# Reading an antibody interface on a dinitrogenase iron-molybdenum cofactor biosynthesis domain protein

The target is a dinitrogenase iron-molybdenum cofactor biosynthesis domain-containing protein, and the binder is an antibody Fv. Everything here is computed: structures, contacts and binding outcomes are all predictions, and none has been measured.

Target sequence: MKRIALSTFNNRISSRLDSADEIQILTLKDKLVKKTETIRIIPSSPLDKIQQILELNPDVLICGGLTQLCDSKLKNSKINVIPWVKGNTEEVLKEFIEGRLSETELTSEKIN

Starting design, heavy and light variable domains: VH: QVQLVQSGAEVKKPGSSVKVSCKASGYTPNYYAINWVRQAPGQGLEWMGRVLMLIDEADYAEKFKKRVTITADKSTSTAYMELSSLRSEDTAVYYCARLGPGGYYFLYWGQGTLVTVSS VL: EIVLTQSPDFQSVTPKEKVTITCSANSAVSYIYWYQQKPDQSPKLWVHGTSNLASGVPSRFSGSGSGTDFTLTINSLEAEDAATYYCHHSDGFTSTFGGGTKVEIK

Predicted structure:
Amino acid sequence: MKRIALSTFNNRISSRLDSADEIQILTLKDKLVKKTETIRIIPSSPLDKIQQILELNPDVLICGGLTQLCDSKLKNSKINVIPWVKGNTEEVLKEFIEGRLSETELTSEKIN
Amino acid sequence: QVQLVQSGAEVKKPGSSVKVSCKASGYTPNYYAINWVRQAPGQGLEWMGRVLMLIDEADYAEKFKKRVTITADKSTSTAYMELSSLRSEDTAVYYCARLGPGGYYFLYWGQGTLVTVSS
Amino acid sequence: EIVLTQSPDFQSVTPKEKVTITCSANSAVSYIYWYQQKPDQSPKLWVHGTSNLASGVPSRFSGSGSGTDFTLTINSLEAEDAATYYCHHSDGFTSTFGGGTKVEIK
């Protein structure tokens, strides 16, 4: 089983990680979502928010924009971070599971 | 630019196994899938399976699922395809391939790896 | 399981004439992808989303179709178009290819 965390706002990936107040954790088994948890991040400094995310210990974090400092702190962890993602959470998860998620694929082109 | 570079040609005896590698370079993040496609001499393309690089999870074609193992090492951006219990009809060029942006088509292909199975 | 059947297996065509390659699915699919392959080379994406030419593909190529029947057309064959063409379908997890159509210059 893999735990996929998404920094979210209103069913979309939050535009900025350091201002996000909500993390959705999706537990995957055999490409199927078995559990969804919504976790509120306690209002705090950007680095304190990152520390709370580290303590959730997801396998993957899918997020929007992040500062260089937040990026560096996350890179020193075991969490696989996919930054600069935009879009609806369901569509983003689908593209991730299908192995075609990228920043470019989420900007302007939905090619079938 | 995205490149997929595969390991070199191999000659194998029937009953043995082969493990082919595919290393991704350029702008190829670890959250993509690597697919494996083979082609016997003078024959068509045959999809074997794929692996999600980031989480090392694979899907297989029914024909191959008993004999193929596809794995990923995200730390080296390398996928592996291992085919066991080799037979002469497994002689083929083995390709790795990756999807293009926003689609389900194979935009990036490795150079191919010839595996020859002979006694 | 989707099965793709290409026709014909082989065509030898006079230069400047029209080439038509068909790909038939055993049940309806939303899109077909086409690849060109020359001897000793990897396949190249040629058409995606049924009708969109890949970068660098000449405008003499076109793709069309829907449901179960799809077509790749070369409206005026050039020598460089001699190759094998494959159709492809994916459901996002698995893929299947047609058997291929080899096109030669007569």

Binder residues carry the prefix H: or L:, and residues without a prefix belong to the target. Numbering simply runs along each chain, so it won't match the usual antibody schemes.

The starting design sits mostly on its heavy chain. H:Y31 in CDR-H1 rests against I82, F96 and L101. In CDR-H2, H:L54 and H:I55 cover a greasy patch around F96, while H:E57 and H:D59 pair with the positive K31. In CDR-H3, H:Y104 hydrogen-bonds to K94, E98 and R100. The light chain covers the edge, with L:Y31 and L:Y33 at N112 and L:F93 against K31 and I97.

## CDR-H1 and CDR-H3 along the 94–103 stretch

The first variant makes three changes: Y to D at H:27, Y to F at H:31 and Y to F at H:104. The old H:Y27 only grazes E103; the other two make the contacts described above. When these changes are introduced into the baseline, binding to the target is predicted to weaken greatly, so the starting design stays the baseline. The model gives no dependable placement, so there are no new contacts to read. One likely factor is the negative charge of H:D27 near the equally negative E103, but the three changes can't be separated.

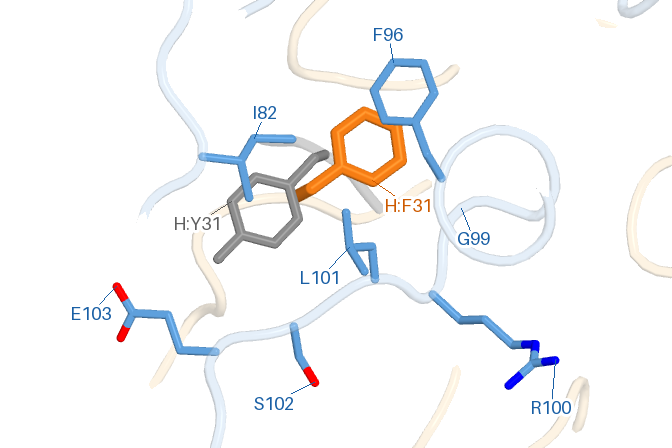
Close-up of Y to F at H:31, old side chain gray and new one orange, with target residues I82, F96, G99, R100, L101, S102 and E103 in blue. Dashes in these pictures mark polar contacts in a single prediction; only those that persist from model to model count as bonds in the text.

Next come Y to K at H:31, E to V at H:57, D to S at H:59 and G to D at H:103. H:E57 and H:D59 both form salt bridges with K31, and H:G103 lies lightly on R100. Against the target, this entry is a predicted regression from the baseline, which stays put. H:K31 gains a salt bridge with E103, but H:V57 now leans on D30 and H:S59 hardly reaches K31. The likely cost is that K31 loses both charged partners with little to replace them, though the changes came together.

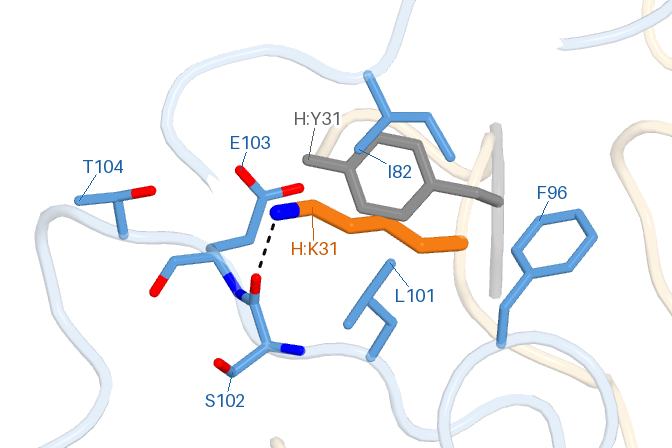
Close-up of Y to K at H:31, with target residues I82, F96, L101, S102, E103 and T104.

Now a single change, Y to R at H:104. The tyrosine hydrogen-bonds to K94, E98 and R100 and lies against the last two. With the arginine, binding is predicted to improve, and this variant becomes the baseline. H:R104 forms a salt bridge with E98, although it also sits near the like charges of K94 and R100. The attraction to E98 probably outweighs that repulsion.

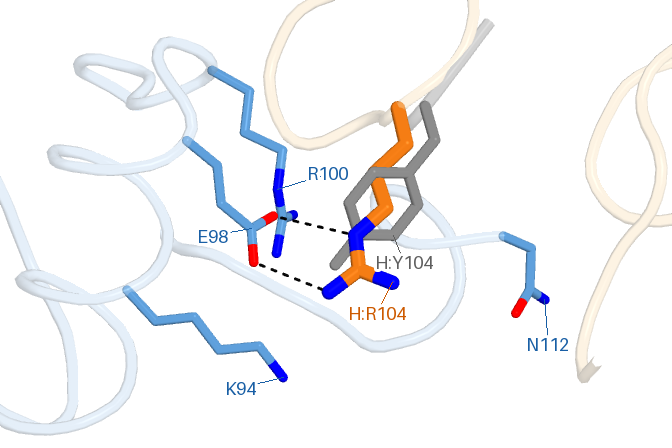
Close-up of Y to R at H:104, with target residues K94, E98, R100 and N112.

Another single change follows: Y to F at H:32, where the tyrosine rests on R100. When it is introduced into the baseline, binding to the target is predicted to weaken, so it isn't carried forward. H:F32 still rests on R100, and the other shifts are small ones around K31. Only a hydroxyl has gone, and the contacts don't show why that matters.

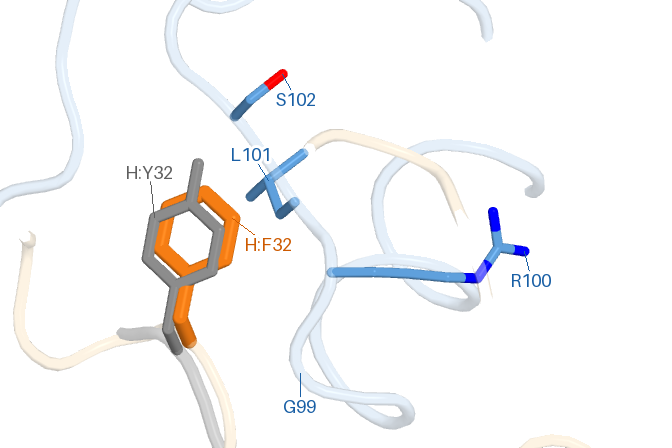
Close-up of Y to F at H:32, with target residues G99, R100, L101 and S102.

The next variant combines Y to I at H:31, R to F at H:104 and N to D at L:52. In the baseline, H:Y31 touches I82 and L101 and hydrogen-bonds to E103, H:R104 pairs with E98, and L:N52 has no steady contact. As an entry against the target, this is a large predicted regression from the baseline, which is kept. H:I31 holds only I82, and H:F104 lies on E98 and R100 without the salt bridge. H:G102 also loses its backbone hydrogen bonds to R100. Probably, two purely greasy side chains serve poorly where the target offers charge, though the blame can't be divided.

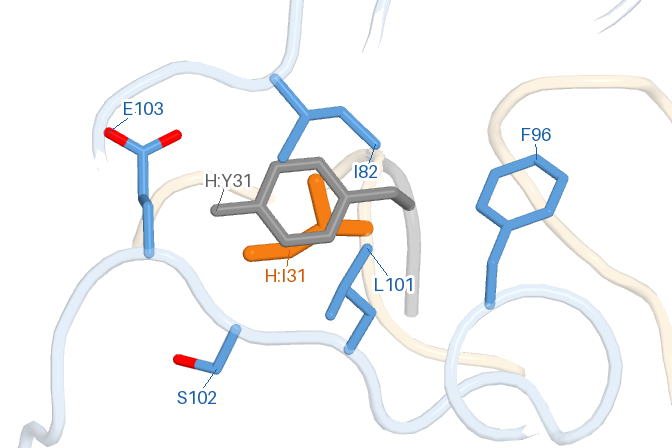
Close-up of Y to I at H:31, with target residues I82, F96, L101, S102 and E103.

## The turn at H:G102 and the light-chain edge

Here the changes are D to N at H:59, G to S at H:102 and G to Q at L:49. H:D59 has its salt bridge with K31, H:G102 makes backbone hydrogen bonds to R100, and L:G49 makes a backbone-to-backbone one with N112. With these changes, binding is predicted to weaken, and the baseline stands. H:N59 and H:S102 keep only slight contact, and L:Q49 has none that lasts. A likely contributor is the side chain added at H:102, where glycine had none, but three losses overlap.

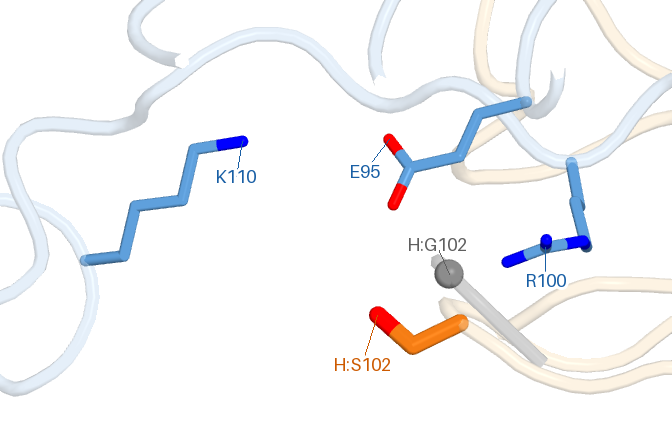
Close-up of G to S at H:102, with target residues E95, R100 and K110.

The following variant has L to I at H:52, G to A at H:102 and Y to N at L:33. H:L52 sits on I97, H:G102 has the same backbone bonds to R100, and L:Y33 brushes N112. When the three are introduced into the baseline, binding to the target is predicted to weaken greatly, so they are dropped. H:I52 still sits on I97, whereas H:A102 and L:N33 have no steady contact, and L:Y31 lets go of N112. Even a methyl group at H:102 may be too much, though this variant doesn't isolate it.

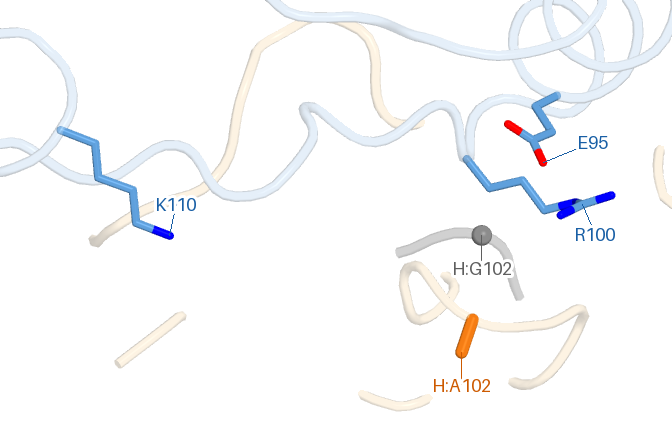
Close-up of G to A at H:102, with target residues E95, R100 and K110.

## CDR-H1 and CDR-H2, from E103 to K31

This variant brings Y to H at H:31, A to T at H:58 and G to S at H:103. H:Y31 touches I82 and L101 and hydrogen-bonds to E103, H:A58 has no steady contact, and H:G103 only grazes R100. Against the target, the entry is a predicted improvement on the baseline and replaces it. H:H31 keeps all those contacts and adds a side-chain hydrogen bond to the backbone of L101. H:T58 lightly meets K31, and H:S103 still grazes R100. Histidine, both aromatic and polar, plausibly suits this mixed spot, but the gain belongs to the set.

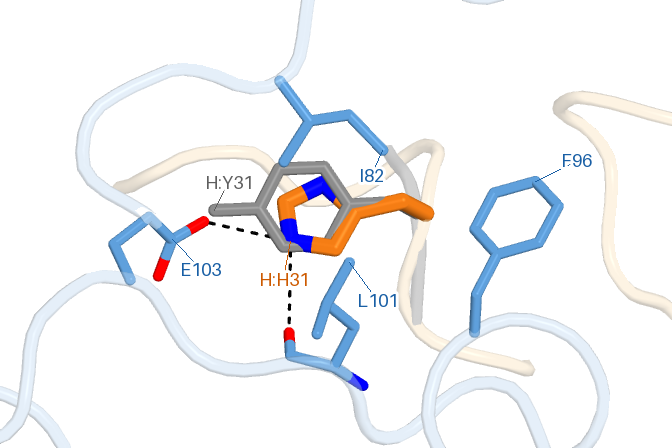
Close-up of Y to H at H:31, with target residues I82, F96, L101 and E103.

Four changes come next: A to S at H:33, R to E at H:50, E to Y at H:57 and L to F at H:99. H:A33 sits on G99 with a backbone-to-backbone hydrogen bond, the side chain of H:R50 bonds to the backbone of I97 and E98, H:E57 pairs with K31, and H:L99 covers R100. With these changes, binding is predicted to weaken greatly, and the baseline stays. H:Y57 gains broad contact with K2, L28, D30 and K31, and H:S33 keeps its backbone bond. However, H:E50 and H:F99 touch little, and H:R104 loses its salt bridge with E98. A negative H:E50 beside the negative E98 is a likely part of the trouble.

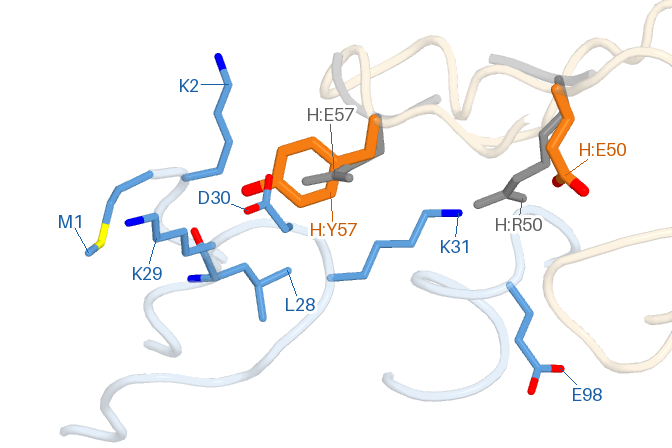
Close-up of E to Y at H:57 and R to E at H:50, with target residues M1, K2, L28, K29, D30, K31 and E98.

Then M to P at H:53, L to V at H:54, D to S at H:59 and S to D at L:30. H:L54 reaches V60, N80, I82 and F96, and H:D59 pairs with K31; the other two have no steady contact. When this set is introduced into the baseline, binding to the target is predicted to improve, and it becomes the new baseline. H:V54 keeps only N80 and F96, H:S59 hydrogen-bonds to K31, and the backbone of H:T58 does too. H:P53 and L:D30 still touch nothing steadily. K31 stays well held by polar contacts, but the contacts don't fully explain the gain.

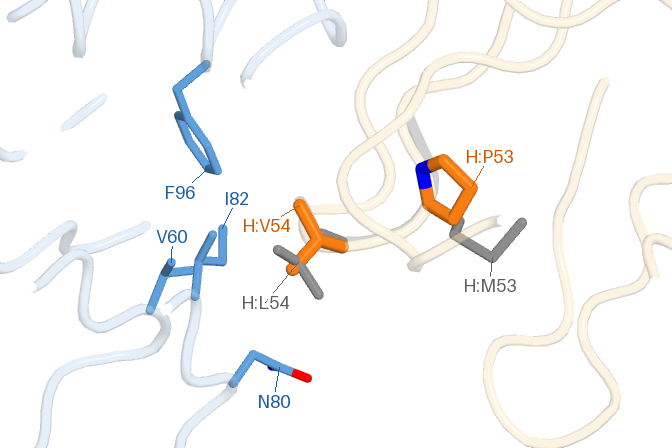
Close-up of L to V at H:54 and M to P at H:53, with target residues V60, N80, I82 and F96.

## Loop tips and the N112 end

One change now, H to R at H:31, where the histidine touches I82 and L101 and bonds to the backbone of L101. Against the target, the entry is predicted to bring no real change from the baseline, which is kept. H:R31 adds contact with E103 and side-chain hydrogen bonds to the backbone of P83 and S102, while H:Y27 loses its hydrogen bond to E103. These gains and that loss may roughly cancel.

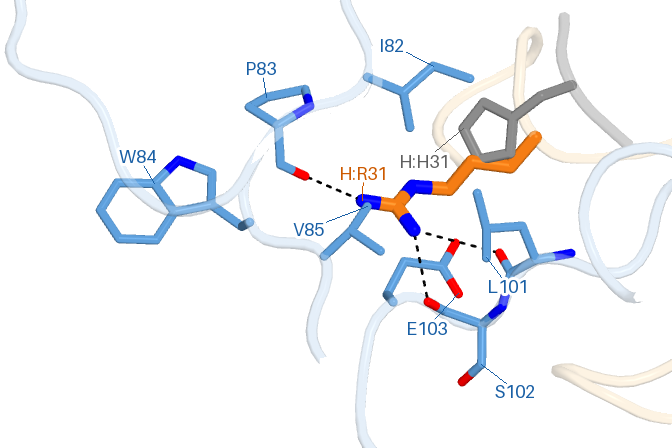
Close-up of H to R at H:31, with target residues I82, P83, W84, V85, L101, S102 and E103.

The next three are P to Q at H:101, S to V at H:103 and G to Q at L:49. All three old residues make only slight contacts: H:P101 with R100 and S102, H:S103 with R100 and I111, L:G49 with N112. With the changes, predicted binding holds about steady, so the baseline remains. H:Q101 and H:V103 stay marginal, and L:Q49 has no steady contact. Such light contacts probably contribute little.

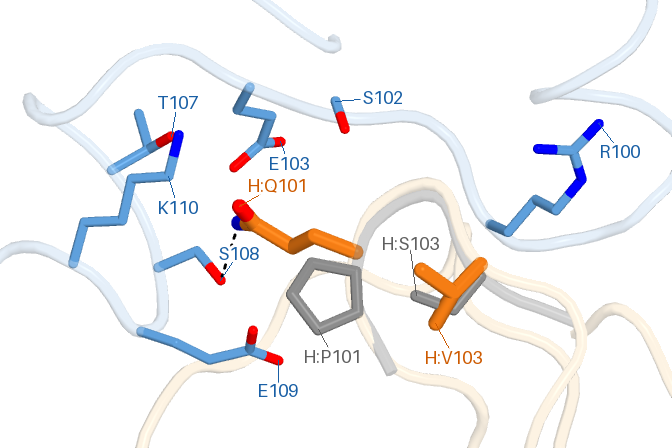
Close-up of P to Q at H:101 and S to V at H:103, with target residues R100, S102, E103, T107, S108, E109 and K110.

After that, Y to L at H:32, I to F at H:55 and F to V at L:93. H:Y32 lies on R100, H:I55 on K2 and F96, and L:F93 on K31, I97 and E98. When they are introduced into the baseline, binding to the target is predicted to weaken greatly, and none is kept. H:L32 still lies on R100, and H:F55 even adds L28 and I97, but L:V93 has no steady contact. Valine is probably too small to fill phenylalanine's place, though the other two changes may share the cost.

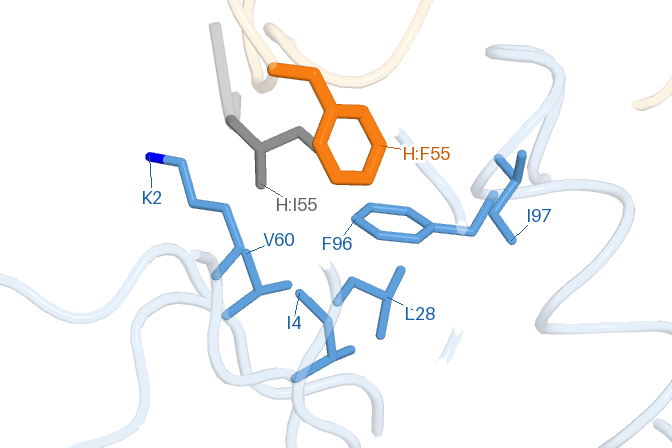
Close-up of I to F at H:55, with target residues K2, I4, L28, V60, F96 and I97.

Another lone change is Y to M at H:105, where the tyrosine sits on N112. Against the target, the entry is predicted to be level with the baseline, which stays. H:M105 only grazes N112, and H:L99 loses R100. This edge contact probably carries little weight.

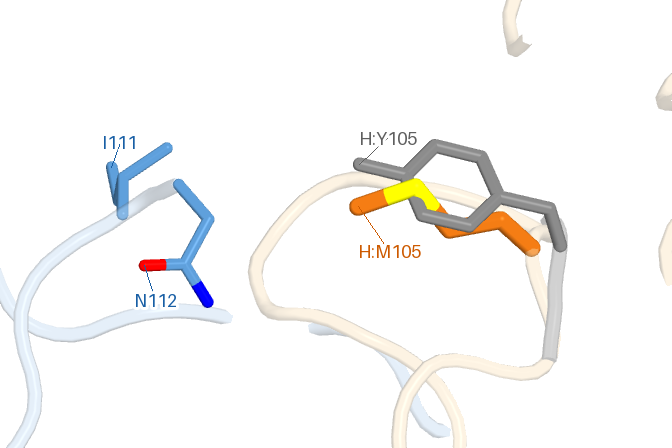
Close-up of Y to M at H:105, with target residues I111 and N112.

Next are L to N at H:99, R to D at H:104 and G to S at L:49. H:L99 covers R100, H:R104 holds its salt bridge with E98, and L:G49 brushes N112. With these changes, binding is predicted to weaken, and the baseline stands. The side chain of H:N99 finds hydrogen bonds to the backbone of E98 and G99, but H:D104 now faces E98 with the same charge. That repulsion is the likeliest reason, though not an isolated one.

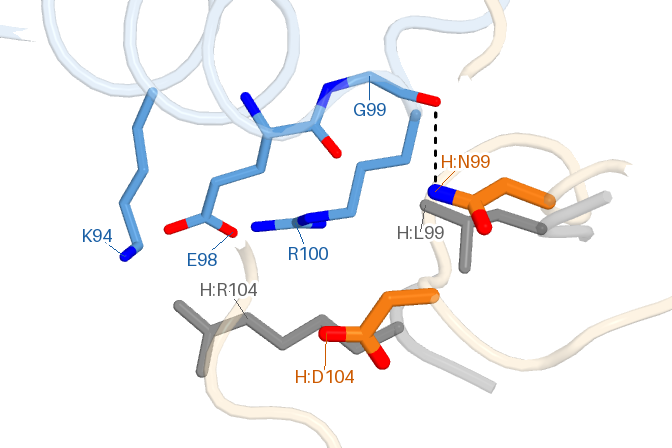
Close-up of R to D at H:104 and L to N at H:99, with target residues K94, E98, G99 and R100.

Then E to M at H:57, G to A at H:100 and S to G at H:103. H:E57 has its salt bridge with K31, and the two CDR-H3 residues make slight contacts. When these are introduced into the baseline, binding to the target is predicted to stay about the same, so the baseline is unchanged. H:M57 lies along D30, K31 and I97, while H:A100 and H:G103 still just graze R100. Methionine's long, greasy side chain may make up for the lost charge pair.

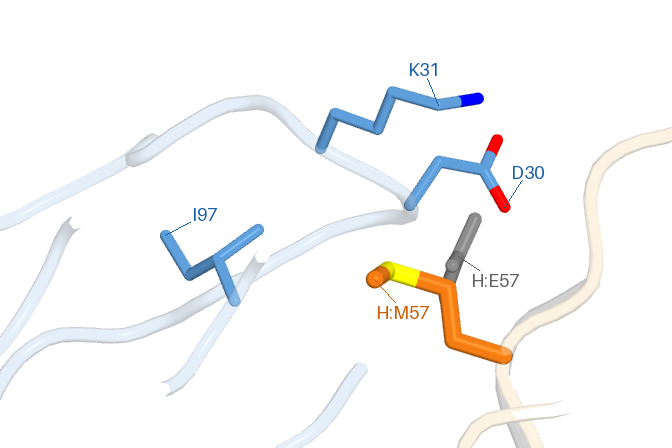
Close-up of E to M at H:57, with target residues D30, K31 and I97.

## The best design

The best design is the baseline that has stood since the H:M53P set. It differs from the start by Y31H, M53P, L54V, A58T, D59S, G103S and Y104R in the heavy chain and S30D in the light chain, and it is predicted to bind far better than the start.

Best design, heavy and light variable domains: VH: QVQLVQSGAEVKKPGSSVKVSCKASGYTPNHYAINWVRQAPGQGLEWMGRVLPVIDETSYAEKFKKRVTITADKSTSTAYMELSSLRSEDTAVYYCARLGPGSRYFLYWGQGTLVTVSS VL: EIVLTQSPDFQSVTPKEKVTITCSANSAVDYIYWYQQKPDQSPKLWVHGTSNLASGVPSRFSGSGSGTDFTLTINSLEAEDAATYYCHHSDGFTSTFGGGTKVEIK

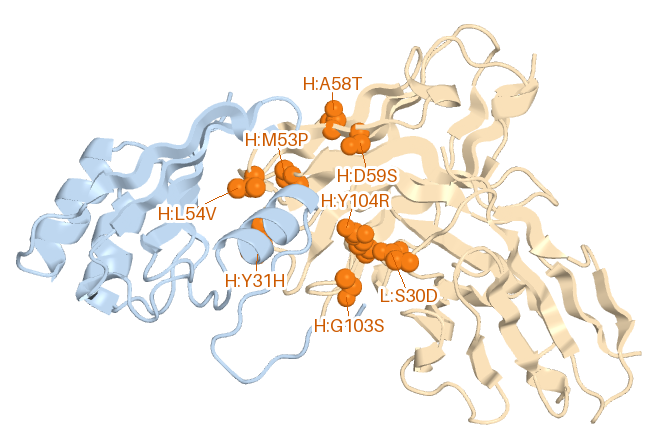
The whole final complex, target pale blue and binder pale orange, with the side chains that differ from the start as orange spheres.

## What this target wants from a binder

The predictions favor a positive side chain at H:104, facing E98. Arginine there is the clearest single gain, while phenylalanine and aspartate appear only in sets predicted to be weaker.

At H:31, they favor a side chain that can both lie on I82 and L101 and hydrogen-bond nearby. Histidine arrives with a gain and arginine matches it, while phenylalanine, isoleucine and lysine all sit in weaker sets. Next door, H:Y32 is best left alone, since losing just its hydroxyl is predicted to cost binding.

K31 wants company from CDR-H2, but not one fixed residue. Serine at H:59 appears in both a weaker and a stronger set, and methionine at H:57 seems tolerated. What looks risky is leaving K31 with almost no contact.

Glycine at H:102, arginine at H:50 and phenylalanine at L:93 also look worth keeping, with more doubt, because each was changed only alongside others. H:101, H:103 and H:105 look more forgiving. Above all, avoid placing negative charge against E98, and don't count contacts alone: several variants gain new ones and are still predicted to bind worse.